Mutational analysis of a minibinder against DinB

The target was the damage-inducible protein DinB from Anaerolineae.

Target sequence: MSIDYFQTLVDYNFGENRKVWDECVMRLSDEQFMHDSGYSHGSIHAEVVHMMSGDWWWISRAQGKSPQQGLKAADYPTREITRAKWDEIEAEVRGFVDGLDDAGLAAPVQYTNPRGEVIDNHVWRILLHLCNHGLIHRAEILAIAAPMGGNTFDLSMMRYLYGGRY

Starting minibinder sequence: SDEAVELFVELAKKHFGISPEEARERLRKITSIGRRAAVAQVLRSIRESKGNPDLPLFYDIAIYQLYEYVFMDDDELN

The two are predicted to dock like this:
Amino acid sequence: MSIDYFQTLVDYNFGENRKVWDECVMRLSDEQFMHDSGYSHGSIHAEVVHMMSGDWWWISRAQGKSPQQGLKAADYPTREITRAKWDEIEAEVRGFVDGLDDAGLAAPVQYTNPRGEVIDNHVWRILLHLCNHGLIHRAEILAIAAPMGGNTFDLSMMRYLYGGRY
Amino acid sequence: SDEAVELFVELAKKHFGISPEEARERLRKITSIGRRAAVAQVLRSIRESKGNPDLPLFYDIAIYQLYEYVFMDDDELN
């Protein structure tokens, strides 16, 4: 298990997040952003706050904290407020990963879930799950945006890393 | 698509030890559009990476991604 792998995965995760943000989410009207699609978390607003909450939730657990409640969409009512908070969380995740070596990546971590159960996990599994969660919801954002005429594109790690040369 | 399903069936047999019938059933049971799209994108990346010298580096992670998307609980806050 190599920290180089996880640095690459995290860079892809937030790079593709930023691309979806800039090329889809920010191009929407406020009405489109807030529109309840009836699917998943409803609006693209709710989807992006859920993604941000997941990033915060899992990076907190990777550091041995035990958050008991996620971030709430009502507290992040605009794209500007959401992006500003998400930039802070992204910096926290990237800073954590930049400070890891292979031993830190493999390290065990313990936290207590909202049901009061003590969970034994590993840093690498948490980071991988954070990235996997991000891909799910990027795909959902694009699926919700497409019927409204939103800009969409392929989500591909290899295309992101290598462009057309893979 | 049918190509993506057959690739998953092949990879699931090889890496997860499950039958083609079981693999198809697990894919059918995924109701989340996001999870289905994520599975499709991982499978597309595997297909498009043929001949790429870096494929072994990402292959094990791609296989673990497929496992998580298909078999793991969708508890996004745990």

All structures and binding effects described here were model predictions, and experiments might show otherwise.

The first step, p.Gln41Arg/p.Asn52Ser/p.Glu76Lys, altered binder residues that lay against target Leu155, lay against Tyr166 and grazed His50, respectively. Built from the starting design, the variant was predicted to be the weaker binder. It had no reliable pose, and the mutations could not be judged separately.

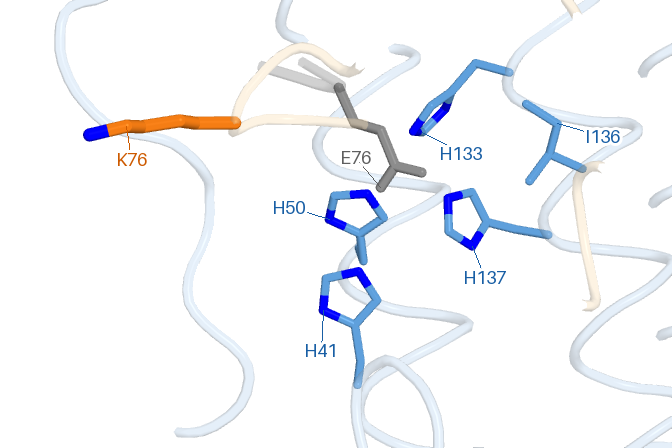
The p.Glu76Lys site, with the variant laid onto the earlier pose near target His41, His50, His133, Ile136 and His137 (old side chain gray, new orange, target residues blue). The close-ups each come from a single predicted structure, whose polar contacts are dashed; the text goes by what most predictions agree on, which may be fewer bonds.

In helix 4 of the binder, p.Tyr64Trp replaced a ring that rested on target Leu128. Judged against the starting design, the modelled hold was neither firmer nor looser. Tryptophan also reached target Trp124, but binder Glu48 lost its salt bridge to target Arg159, perhaps offsetting the gain.

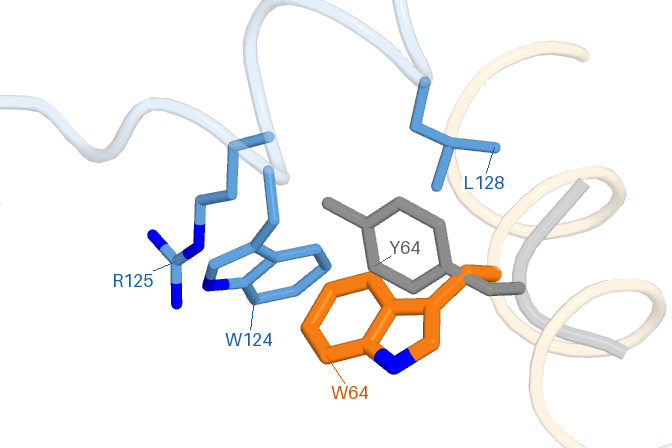
The p.Tyr64Trp site with target Trp124, Arg125 and Leu128.

The mutation p.Asn78Ser changed the binder's C-terminal residue, which only brushed target Trp58. Predicted affinity stayed about where it was. Ser78 hydrogen-bonded to target His41 and His137 through backbone atoms, but such bonds at a probably mobile chain end may be worth little.

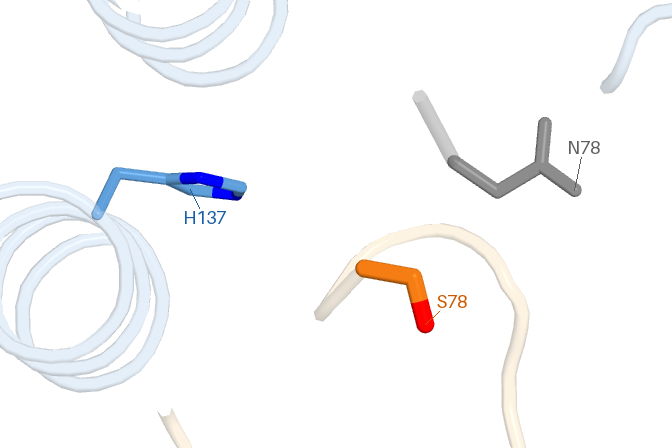
The p.Asn78Ser site near target His137, with the old binder laid onto the new pose.

Next, p.Tyr64Glu put an acid in place of the binder ring on target Leu128. Computed engagement improved greatly over the starting design, and this became the best design so far. Glu64 lay against target Trp124 and formed a salt bridge with Arg125. The pose shifted, bringing binder Ile33 onto target Ala143 and binder Gln41 to target Tyr12 and Leu135. Since a larger ring had not helped, charge pairing or the reseating probably mattered more than aromatic surface.

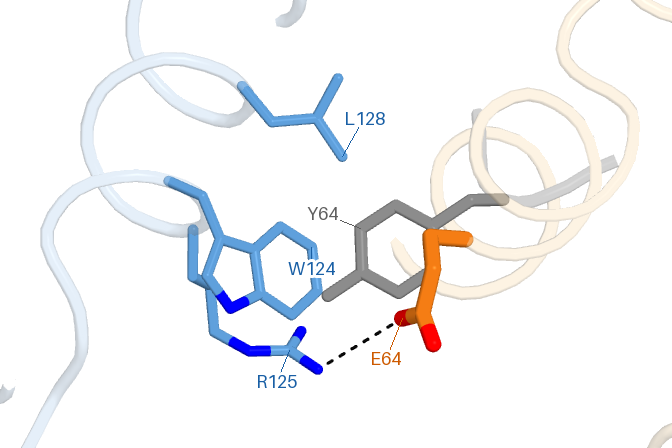
The p.Tyr64Glu site with target Trp124, Arg125 and Leu128.

The p.Leu57Lys variant was built from this design, in which binder Leu57 of helix 4 had no lasting target contact. It was predicted to be the weaker binder and was set aside. Lys57 reached target Tyr5, but the newly gained contacts of binder Ile33 and Gln41 disappeared, suggesting a less favorable seating.

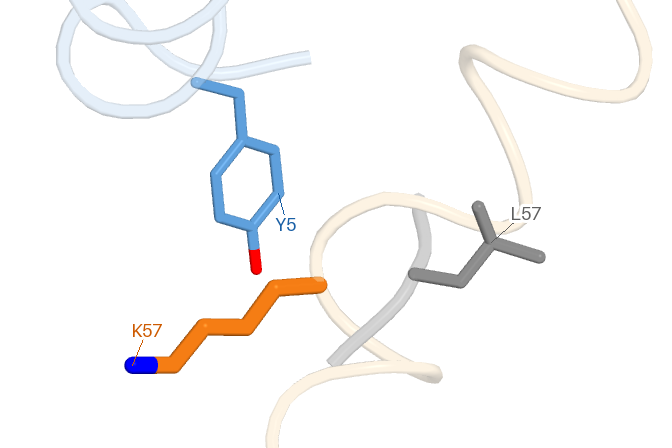
The p.Leu57Lys site with target Tyr5.

Further along helix 4, p.Glu68Leu removed the binder carboxylate that hydrogen-bonded to target His129 and Asn132. Against the best design so far, the modelled hold was far looser, and no dependable pose emerged. Leucine's side chain cannot form hydrogen bonds, so these polar target residues were probably left without a partner.

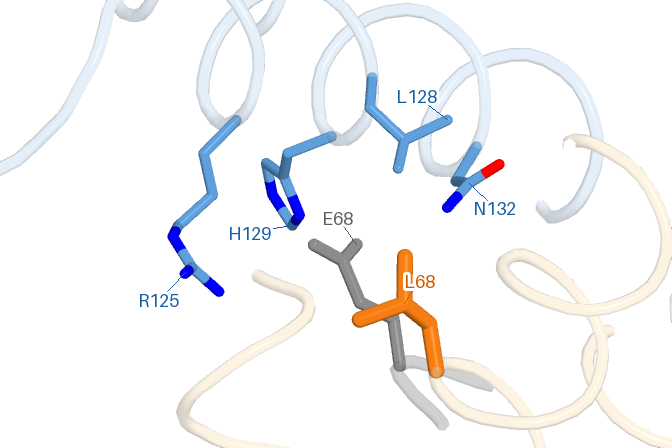
The p.Glu68Leu site with target Arg125, Leu128, His129 and Asn132.

The step p.Ile33Pro/p.Leu57Lys/p.Glu68Leu combined the preceding two mutations with one at binder Ile33, which touched target Tyr39 and Ala143 and made a backbone hydrogen bond to Tyr39. Predicted affinity fell steeply, and the binder could not be placed with confidence. Losing Glu68 could have sufficed, leaving the proline's effect unknown.

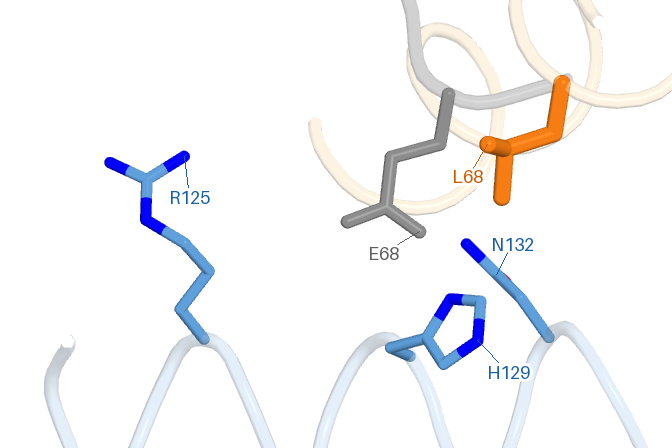
The p.Glu68Leu site in the triple variant, with target Arg125, His129 and Asn132.

In the binder's tail, p.Glu76Ile replaced a residue joined to target His129 by a backbone hydrogen bond. Computed engagement was greatly reduced. Ile76 merely lay against His129, and the pose shifted, breaking the bond between binder Gly34 and target Glu140. The polar tail residue may have helped to position the whole binder.

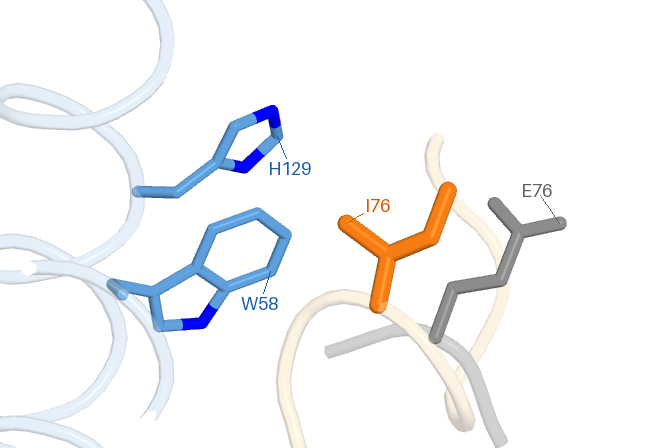
The p.Glu76Ile site with target Trp58 and His129.

The p.Ser1Gly variant altered the binder's N-terminus, which made no persistent contact with the target. It was predicted to be by far the weaker binder and lacked a trustworthy pose. The contacts did not explain this result.

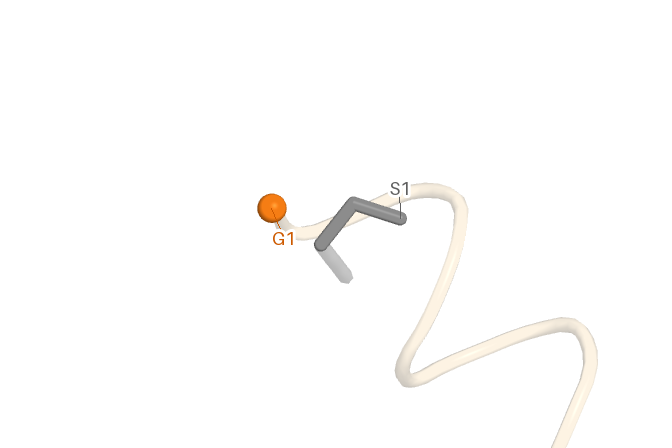
The p.Ser1Gly site, with no target residue near enough to be drawn.

In helix 3, p.Glu48Tyr replaced a binder side chain resting on target Tyr166. The modelled hold was much looser than that of the best design so far. Tyr48 found no stable partner, and binder Ser45 and Leu55 left target Met158, suggesting that the ring fitted this edge poorly.

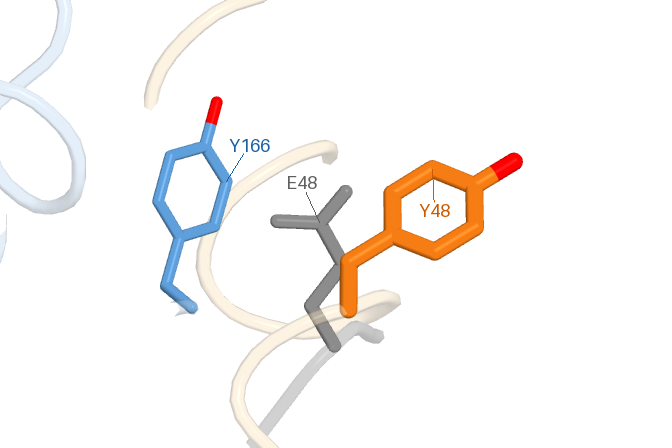
The p.Glu48Tyr site with target Tyr166.

The next step was p.Asp54Glu/p.Gln65Pro/p.Tyr69Ile. Binder Asp54 had no regular partner, Gln65 and Tyr69 hydrogen-bonded to target Asn132, and they also touched target Leu128 and Ile136, respectively. Predicted affinity fell sharply. Glu54 only skimmed target Tyr162, while Pro65 and Ile69 lost the bonds to Asn132. Proline may also have distorted helix 4, although no mutation was isolated.

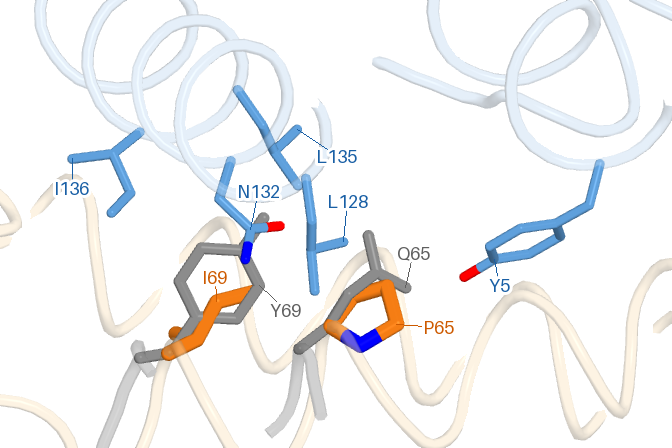
The p.Tyr69Ile and p.Gln65Pro sites with target Tyr5, Leu128, Asn132, Leu135 and Ile136.

The mutation p.Gly34Ala added a methyl group where the backbone of binder helix 3 hydrogen-bonded to target Glu140. Computed engagement dropped greatly, and the pose became uncertain. So close an approach probably left no room for a side chain.

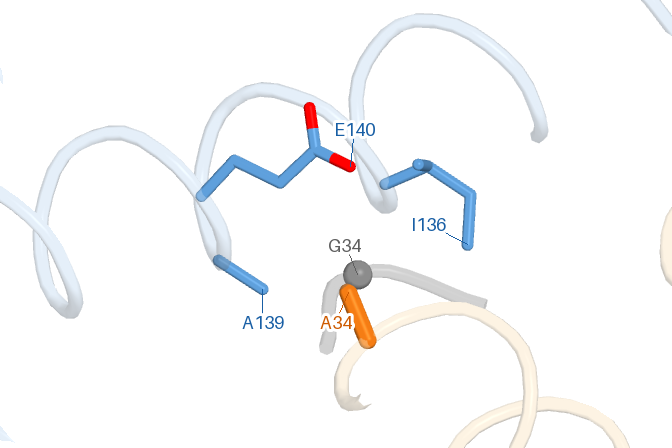
The p.Gly34Ala site with target Ile136, Ala139 and Glu140.

In p.Ser49Thr/p.Leu57Lys/p.Tyr69Leu, the first two binder positions had lacked stable contacts, whereas Tyr69 hydrogen-bonded to target Asn132 and lay against it and Ile136. The variant was predicted to be the stronger binder and became the best design so far. Thr49 met target Met158, Lys57 met Tyr5, and Leu69 retained the packing without the hydrogen bond. Binder Ala38 also gained contact with target Ile136. Because p.Leu57Lys alone had been unfavorable, the gain presumably came from the other mutations or from the combination.

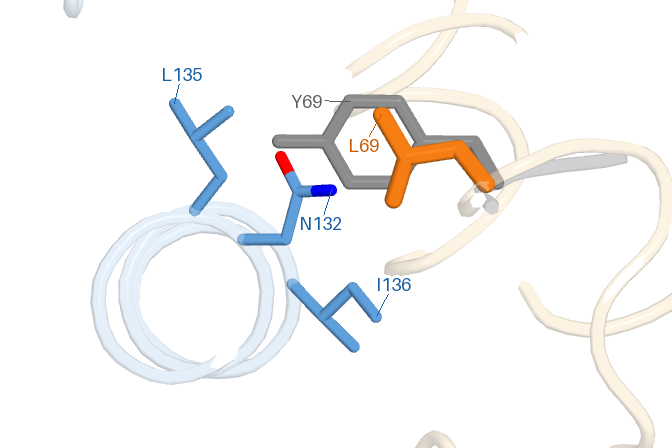
The p.Tyr69Leu site with target Asn132, Leu135 and Ile136.

On this background, p.Gln41Ile replaced a helix 3 residue that lay against target Leu155 and hydrogen-bonded to its backbone. The modelled hold was neither firmer nor looser, and glutamine was kept. Ile41 touched target Leu135 and Leu155, so hydrophobic contact apparently compensated for the lost bond.

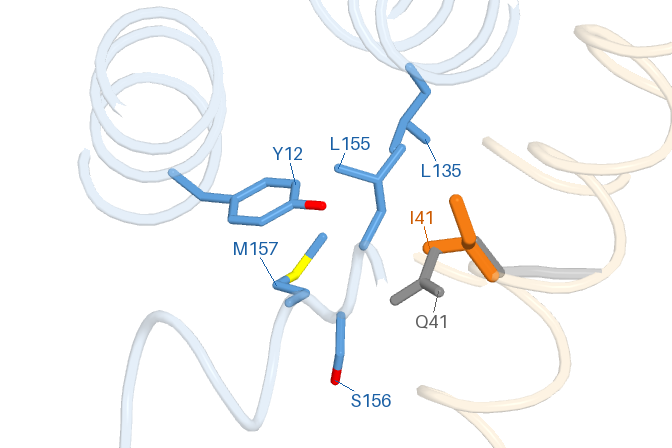
The p.Gln41Ile site with target Tyr12, Leu135, Leu155, Ser156 and Met157.

The step p.Glu48Leu/p.Lys57Glu/p.Gln65Ala changed binder residues that touched, in order, target Met158 and Tyr166; Tyr5; and Leu9, Leu128 and Asn132. Predicted affinity fell. Leu48 retained only Tyr166, Glu57 moved to target Ser2, and Ala65 lost Leu9 and the side-chain hydrogen bond to Asn132. Any of these losses could have contributed.

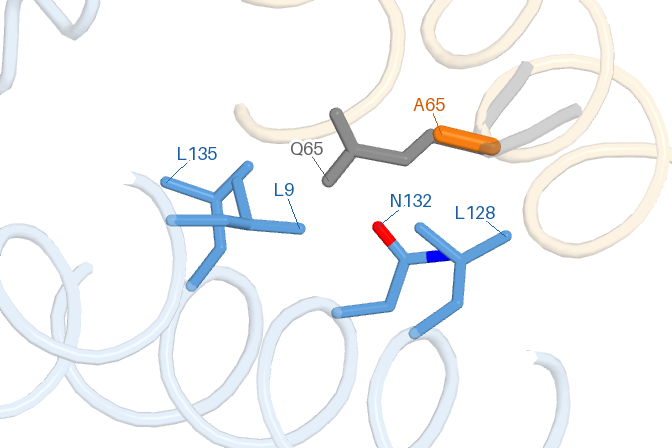
The p.Gln65Ala site with target Leu9, Leu128, Asn132 and Leu135.

In helix 3, p.Ala38Ser added a hydroxyl to a binder residue nestled against target Leu135 and Ile136. Computed engagement was reduced relative to the best design so far. Ser38 hydrogen-bonded to the backbone of both residues but no longer packed against Ile136. The bonds probably did not repay the cost of burying a polar group in this hydrophobic patch.

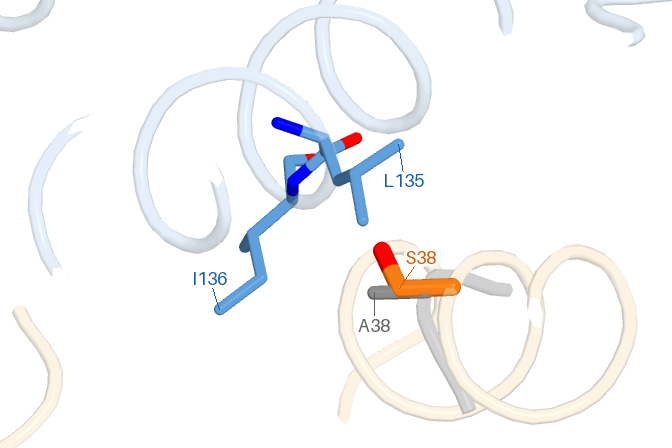
The p.Ala38Ser site with target Leu135 and Ile136.

The p.Gly34Ala/p.Pro56Ala/p.Leu69Ile variant altered binder residues that bonded to target Glu140, grazed Tyr5, and rested on Asn132 and Ile136, respectively. It was predicted to be much the weaker binder, with no credible pose. This agreed with the earlier result for p.Gly34Ala alone and revealed little about the other mutations.

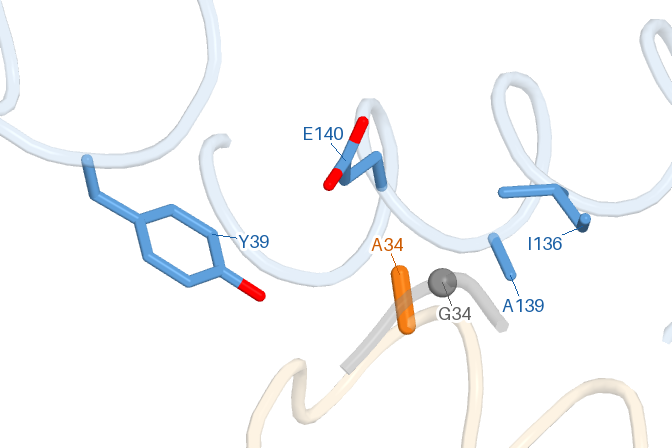
The p.Gly34Ala site in the triple variant, with target Tyr39, Ile136, Ala139 and Glu140.

The best design overall carried p.Ser49Thr/p.Leu57Lys/p.Tyr64Glu/p.Tyr69Leu. It had a confidently modelled interface and was predicted to bind far better than the starting design.

Final minibinder sequence: SDEAVELFVELAKKHFGISPEEARERLRKITSIGRRAAVAQVLRSIRETKGNPDLPKFYDIAIEQLYELVFMDDDELN

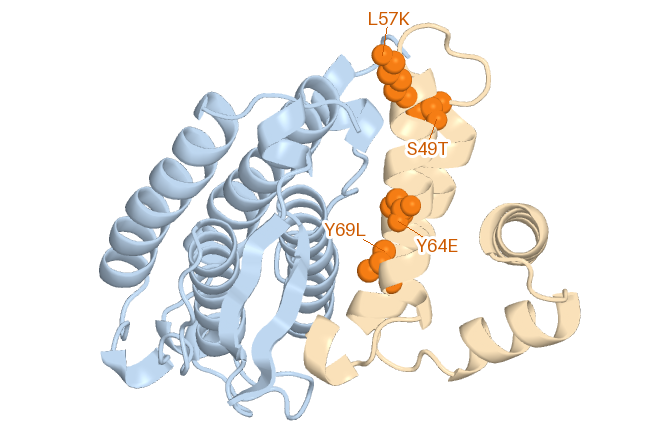
The final complex, with the target pale blue, the binder pale orange and side chains that differ from the start as orange spheres.

Taken together, the predictions favored a binder that approached closely with helix 3 and combined polar and hydrophobic contacts along helix 4. In helix 3, they favored glycine at position 34 beside target Glu140 and a small nonpolar residue at 38 against target Leu135 and Ile136. Position 41 accepted glutamine or isoleucine, and glutamate suited 48. In helix 4, glutamate was preferred to an aromatic ring at 64, near target Trp124 and Arg125, although its salt bridge did not persist in the final model. Binder Glu68 supplied hydrogen bonds to target His129 and Asn132, and Gln65 appeared to assist at Asn132. Binder Phe58 and Ile61 covered the hydrophobic surface around target Tyr5, and Arg44 paired with target Asp154, but these were never varied. Thr49, Lys57 and Leu69 were supported only as a set.

The predictions argued against adding a side chain at binder position 34, a hydroxyl at 38 or tyrosine at 48, and against hydrophobic replacements for Glu68 or Glu76. They also disfavored glycine at position 1, for reasons the interface did not reveal.